Student: The target is a NUDIX family hydrolase from the Terrabacteria group.

Target sequence: MEENMEIFKNKLIVHGLIIIDEKYIVIKRSAIKRGKPNVFPKYWDIPGGSVEDYETPVEALVREIKEEVGLDVNIKQIIHEDSNYDKSKNIMFTRLVYKCSLKETGCLPIIKLDPEEHTEYRLISSLEDLNTEKIVPFLADILLDKQ

Starting minibinder: NDDSLDADGRKRLESLRMLLASKKRILAMMTAQDGGGGEAARIQEQIKAMIERAITRLRRQIAAAQ

The two are predicted to dock like this:
Amino acid sequence: MEENMEIFKNKLIVHGLIIIDEKYIVIKRSAIKRGKPNVFPKYWDIPGGSVEDYETPVEALVREIKEEVGLDVNIKQIIHEDSNYDKSKNIMFTRLVYKCSLKETGCLPIIKLDPEEHTEYRLISSLEDLNTEKIVPFLADILLDKQ
Amino acid sequence: NDDSLDADGRKRLESLRMLLASKKRILAMMTAQDGGGGEAARIQEQIKAMIERAITRLRRQIAAAQ
């Protein structure tokens, strides 16, 4: 008889740390999303989202960045991985974070947010540029490791 | 050995084992995917290498927790 193991789904989440002139884009999560309180409301985050069944992680990240900040990027390298188990959904979420650069250089980027998801953006050089504002935990970890 | 641990130690060991199982399944999935050529293949190999390092780290953590 095969050993019984807990069965859970794996889902991938991708995020992009987009670097422009030695600064990176952060975006502020909305307080309300689709009429409900958001997860991590008003926390600073970076663009990203779930990898769908039909796409690779790179395809998902390019899509999410275009959707969330309206930018076309090159994916450079993976810089961070973490996992969190959501017991209520029985899903292990694994996050892959990549450094990204703009495809188009020499022009000021036009950042276009979907206000239902994100209400503000900033170009920052360090964690200190966000003062005492809250930051999603994985991003805080990445930025602290750069110190 | 799980029998020598208190409840907090058993919960931690269970969590580590679930993480290891998850990373192994992700690695298997990435290995089965055709990465294509060029940049896509390079990035897929980077992901696999990062997952392999996580697996190594988890095995050491599990051994230390037993």

Tutor: All structures and changes in binding here are predictions, not measurements.

Student: What does S22Q/R25M do to the starting template?

Tutor: In the binder's first helix, Ser22 rests against the target's Phe8 and Met92 and hydrogen-bonds to Asn10. Binder Arg25 lies against Phe8 and bonds to its backbone. Predicted affinity decreases sharply. The variant cannot be placed reliably on the target, so its contacts are unknown. Glutamine may be too large for serine's space, but either mutation could be responsible.

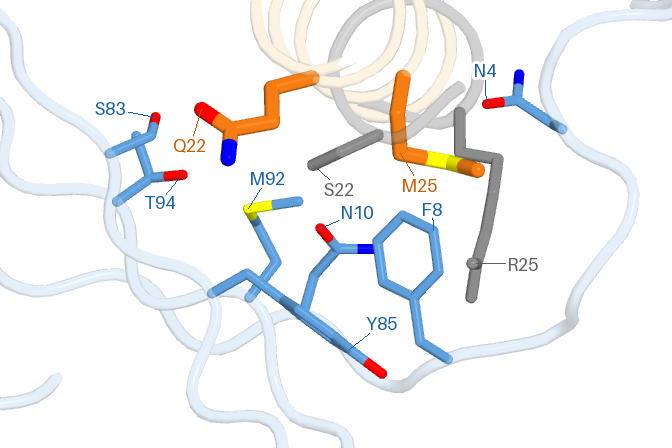
S22Q/R25M near target Phe8, Asn10 and Met92, with old side chains gray, new ones orange and target residues blue. Dashes in these pictures mark polar contacts in a single prediction; the text follows the consensus of the predictions, so the two can differ.

Student: What about R42E/I47M/I51V, in the second helix?

Tutor: Binder Arg42 has no stable contact, Ile47 meets target Ile78 and Tyr98, and Ile51 meets target Glu81. This variant underperforms in silico. Glu42 stays free, Met47 touches target Pro57 and Ile78 but leaves Tyr98, and Val51 loses Glu81. The lost packing may explain the decline.

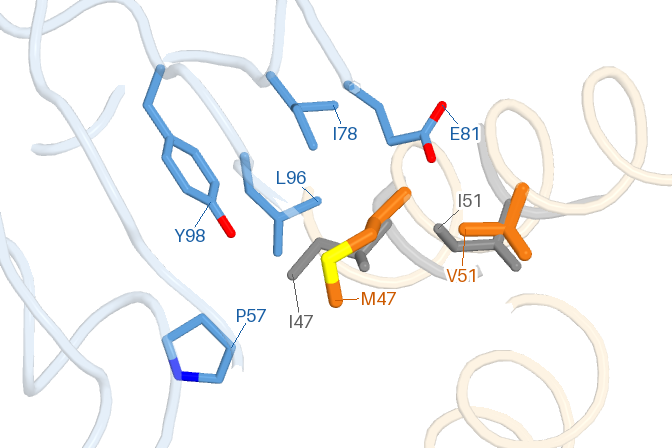
I47M/I51V beside target Pro57, Ile78, Glu81 and Tyr98.

Student: And R25Q/I47M?

Tutor: Binder Arg25 engages target Phe8, while Ile47 sits against target Ile78 and Tyr98. Predicted affinity increases, and this becomes the template. Gln25 hydrogen-bonds to target Asn10, and Met47 keeps both of isoleucine's partners, although binder Ile51 loses target Glu81. The new bond or methionine's flexible fit could help, but their effects cannot be separated.

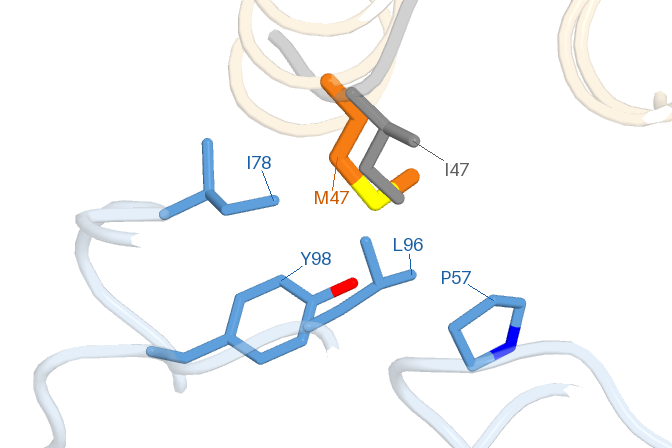
I47M among target Pro57, Ile78, Leu96 and Tyr98.

Student: How does Q25R/G35P/M47T fare?

Tutor: Binder Gln25 bonds to target Asn10, Gly35 in the connecting loop has no steady partner, and Met47 touches target Ile78 and Tyr98. The variant outperforms the template in silico and replaces it. Arg25 regains the target's Phe8 backbone, and Pro35 grazes target Thr56. Thr47 nestles against target Ile78 and Leu96 and hydrogen-bonds to Tyr98. Binder Met30 also gains target Pro57, while binder Gln33 meets target Thr56 and bonds to the Glu55 backbone.

Threonine offers both a methyl and a hydroxyl, which plausibly suits a greasy patch containing a tyrosine. Proline may stiffen the loop in a useful shape.

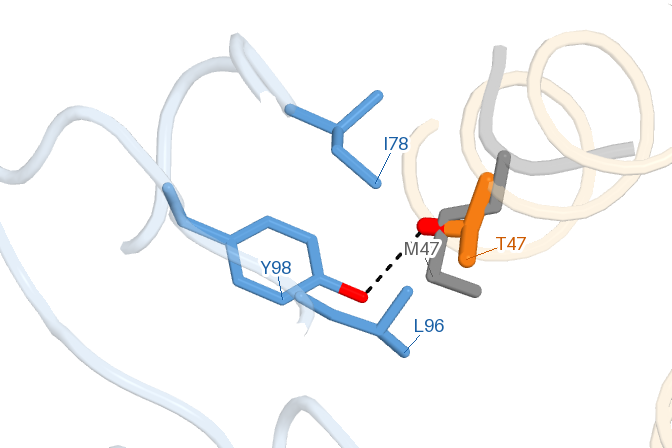
M47T with target Ile78, Leu96 and Tyr98.

Student: What happens with A21I/R25Q/I43V?

Tutor: Binder Ala21 brushes target Met5 and Phe8, Arg25 bonds to Phe8's backbone, and Ile43 fits against target Val58, Ile75, Lys76 and Tyr98. Predicted affinity is about the same, so the template stays. Ile21 leans on Phe8, Gln25 switches to target Asn10, and Val43 keeps isoleucine's partners, suggesting that a smaller branched side chain suffices there.

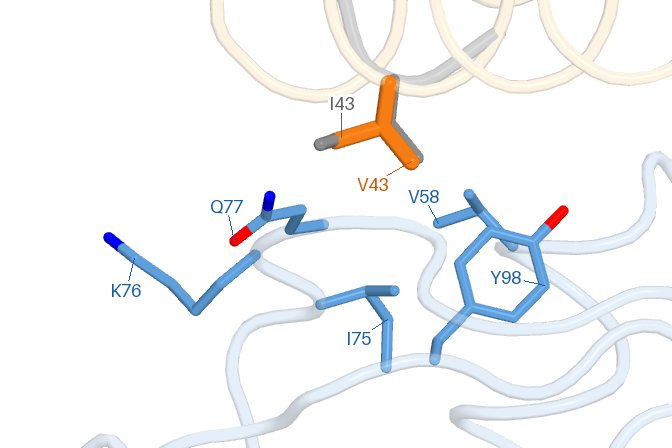
I43V beside target Val58, Ile75, Lys76 and Tyr98.

Student: And the charged substitutions R17E/K23R?

Tutor: In the binder's first helix, Arg17 skims target Met5, while Lys23 forms a salt bridge with target Glu81 and a hydrogen bond with Ser83. The variant roughly ties with the template in silico. Glu17 has no stable contact, and Arg23 reproduces lysine's interactions, as one might expect of another long, positive side chain.

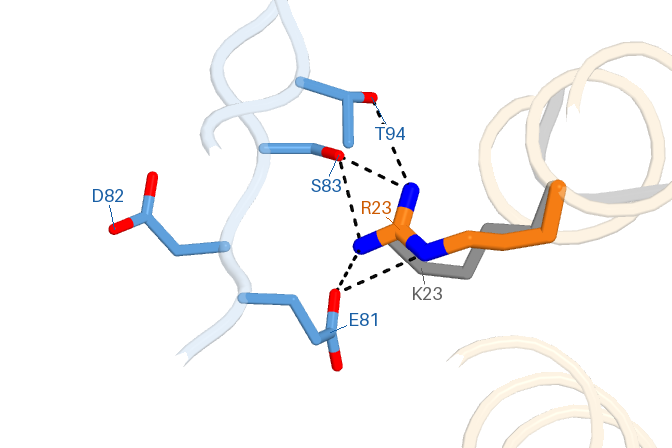
K23R near target Glu81 and Ser83.

Student: What does I43L/E45A/Q46E do?

Tutor: Binder Ile43 contacts target Val58, Ile75, Lys76 and Tyr98. Glu45 has no steady partner, and Gln46 lightly touches target Lys76, Gln77 and Ile78. Predicted affinity hardly moves. Leu43 retains Val58 and Ile75, Ala45 stays free, and Glu46 brushes Gln77 and Ile78. The remaining hydrophobic contact at 43 may be enough.

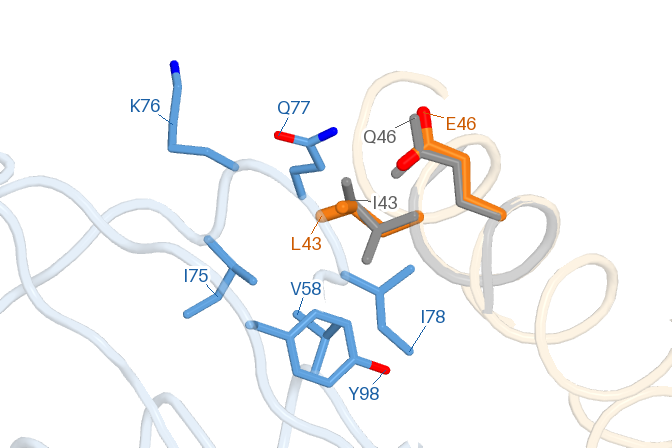
I43L/Q46E with target Val58, Ile75, Gln77 and Ile78.

Student: How about K23A/R25E?

Tutor: Binder Lys23 pairs with target Glu81 and Ser83, and Arg25 with the target's Phe8 backbone. There is little change in predicted affinity. Ala23 loses lysine's contacts, while Glu25 hydrogen-bonds to target Asn10. The salt bridge may be worth little because water competes for charged groups, though the new bond could also mask its loss.

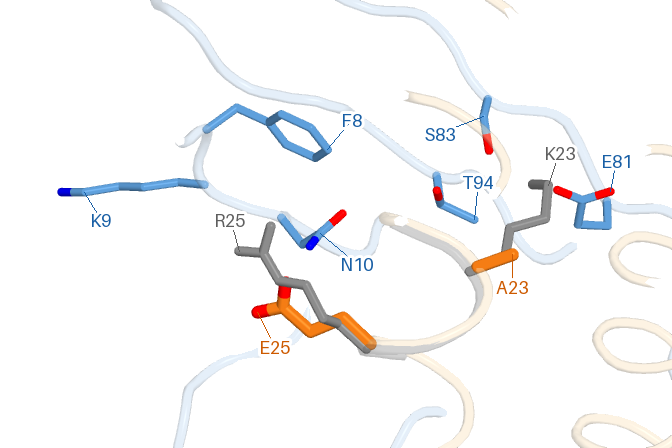
K23A/R25E near target Phe8, Asn10, Glu81 and Ser83.

Student: And R25Q/M30L/I43V?

Tutor: Binder Arg25 bonds to target Phe8, Met30 lies on target Pro57, and Ile43 occupies the target patch around Val58. In silico, the variant is level with the template. Gln25 bonds to target Asn10, Leu30 keeps Pro57, and Val43 holds target Val58, Ile75 and Tyr98 without Lys76. The hydrophobic replacements probably preserve the packing that matters.

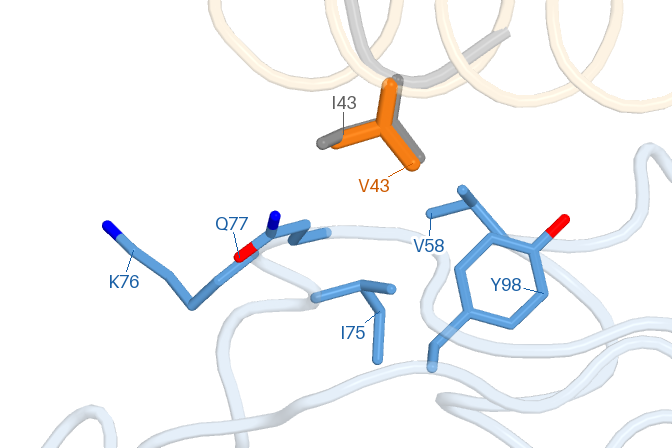
I43V among target Val58, Ile75 and Tyr98.

Student: What comes of K23M/R25K/I26V?

Tutor: Binder Lys23 engages target Glu81 and Ser83, Arg25 bonds to target Phe8, and Ile26 covers Leu12 and Thr94 on the target's strands. Predicted affinity stays about level. Met23 now reaches Thr94, Lys25 rests against target Asn10, and Val26 keeps only Leu12. Methionine may cover the surface that the shorter valine vacates.

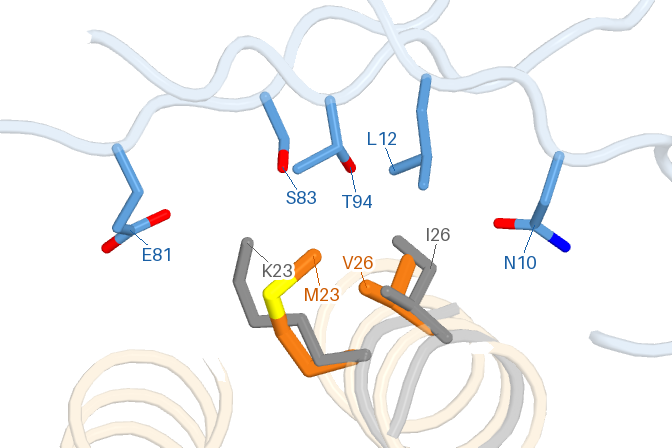
K23M/I26V beside target Leu12, Glu81, Ser83 and Thr94.

Student: What about R17F/R25Q/Q46S?

Tutor: Binder Arg17 grazes target Met5, Arg25 bonds to target Phe8, and Gln46 skims target Lys76 through Ile78. The variant performs much like the template in silico. Phe17 settles against target Met1 and Glu3, Gln25 bonds to target Asn10, and Ser46 just reaches Ile78. Chain ends are often mobile, so phenylalanine's added contact may offer little.

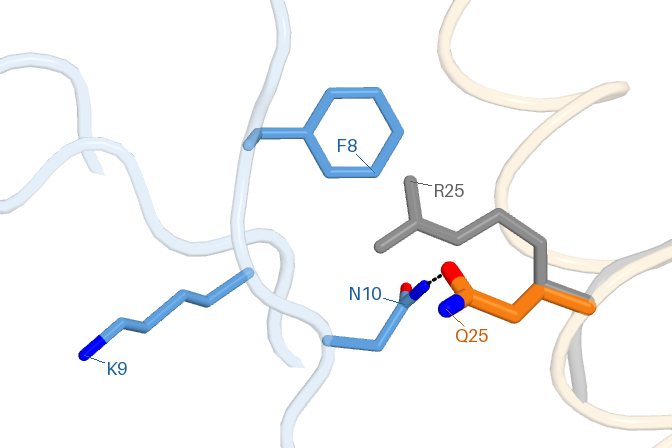
R25Q with target Phe8, Lys9 and Asn10.

Student: And R17A/S22K/R57K?

Tutor: Binder Arg17 and Arg57 lightly touch target Met5 and Glu81, respectively. Ser22 sits against target Phe8 and Met92 and bonds to Asn10. Predicted affinity decreases greatly. Ala17 and Lys57 have no stable contacts. Lys22 meets Asn10 and Met92, with a backbone hydrogen bond to Asn10, but leaves Phe8. Binder Ile26 gains Asn10, yet Arg25 loses its Phe8 bond and binder Met29 loses target Leu12.

Lysine probably crowds a site suited to serine. That fits the glutamine variant too, although neither changes position 22 alone.

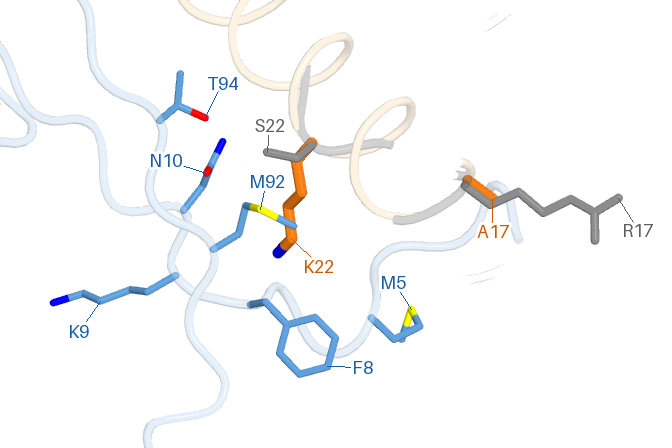
R17A/S22K near target Met5, Phe8, Asn10 and Met92.

Student: How does R17K/I43V/M50A compare?

Tutor: Binder Arg17 brushes target Met5, Ile43 sits in the target's Val58 patch, and Met50 stretches along the target strand from Ile78 to Glu81. Predicted affinity is essentially unchanged. Lys17 still brushes Met5, Val43 loses only target Lys76, and Ala50 keeps just Ile78. Binder Met18 gains target Asn4. Met50's long reach may contribute less than its contacts suggest.

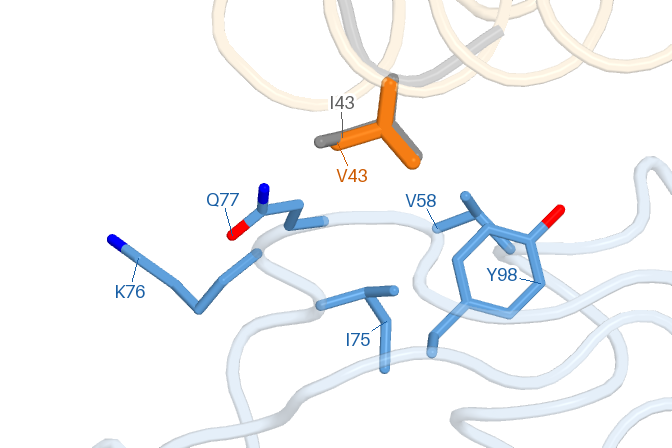
I43V with target Val58, Ile75, Lys76 and Tyr98.

Student: What happens with R17L/M18G/L19P?

Tutor: Binder Arg17 skims target Met5, Met18 lies against target Phe8 and Tyr85, and Leu19 touches target Met92. The result in silico is roughly a tie. Leu17 has no steady partner, Gly18 grazes Phe8 and Met92, and Pro19 meets target Ser83 and Met92. Binder Ser22 trades its Phe8 and Met92 packing for a hydrogen bond to target Thr94, Arg25 gives up Phe8 to rest on target Asn10, and binder Ile51 gains target Leu96. Glycine and proline usually destabilize helices, but the rearranged contacts may compensate.

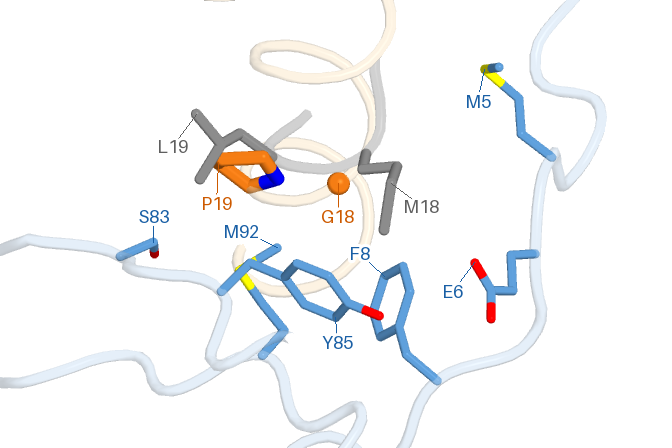
M18G/L19P beside target Phe8, Ser83, Tyr85 and Met92.

Student: And M18A/A21G?

Tutor: Binder Met18 contacts target Phe8 and Tyr85, while Ala21 just reaches target Met5 and Phe8. Predicted affinity holds about steady. Ala18 keeps Phe8, Gly21 has no stable contact, and binder Arg25 loses its bond to Phe8's backbone. Neither that bond nor bulk at 18 appears essential.

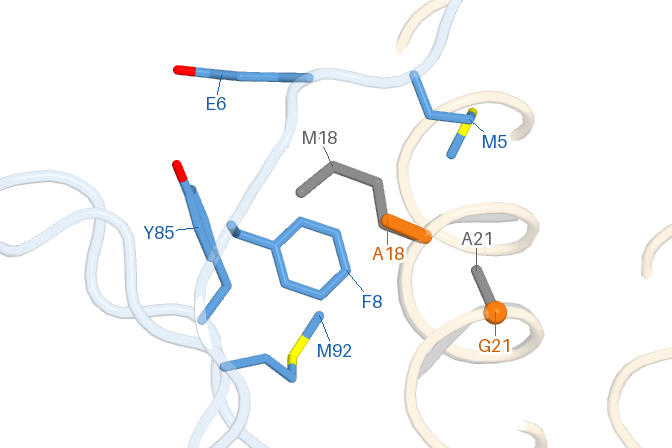
M18A/A21G near target Met5, Phe8 and Tyr85.

Student: What does K24I/R25Q/M29Q do?

Tutor: Binder Lys24 has no steady partner, Arg25 bonds to target Phe8, and Met29 leans on target Leu12. The variant is comparable to the template in silico. Ile24 stays free, Gln25 bonds to target Asn10, and Gln29 only brushes Leu12, suggesting that close packing at 29 is dispensable.

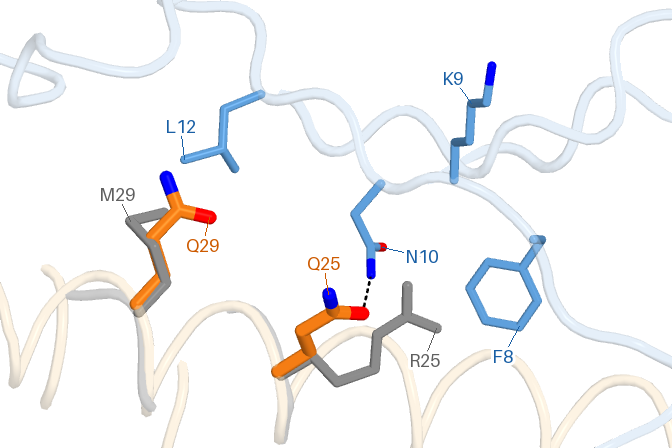
R25Q/M29Q with target Phe8, Asn10 and Leu12.

Student: Which design is best overall?

Tutor: The template produced by Q25R/G35P/M47T, which far outperforms the start in silico. Since Arg25 is restored, its net mutations are just G35P/I47T.

Its sequence: NDDSLDADGRKRLESLRMLLASKKRILAMMTAQDPGGGEAARIQEQTKAMIERAITRLRRQIAAAQ

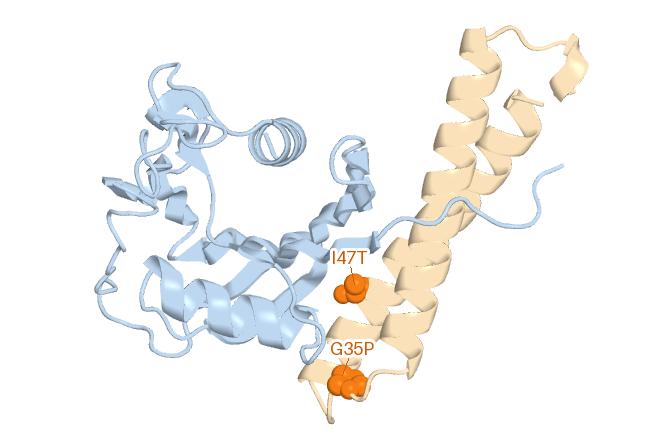
The whole complex, with the target pale blue, the binder pale orange and the side chains of G35P/I47T as orange spheres.

Student: So what does this target want from a binder?

Tutor: The predictions favor two helices covering hydrophobic patches on and beside the target's strands, with small polar side chains supplying hydrogen bonds. They favor binder Thr47 against target Ile78, Leu96 and Tyr98, together with Pro35 in the loop, though neither earns the credit alone. They also favor keeping binder Ser22 beside target Phe8, Asn10 and Met92.

Binder positions 26, 30 and 43 provide hydrophobic packing on target Leu12, Pro57 and the Val58 patch, respectively, and accept similar nonpolar replacements. Positions 17, 18, 23, 25, 46 and 50 tolerate quite different side chains in the combinations tried. The main thing to avoid is a long side chain at binder position 22, the feature shared by both variants with large losses in predicted affinity.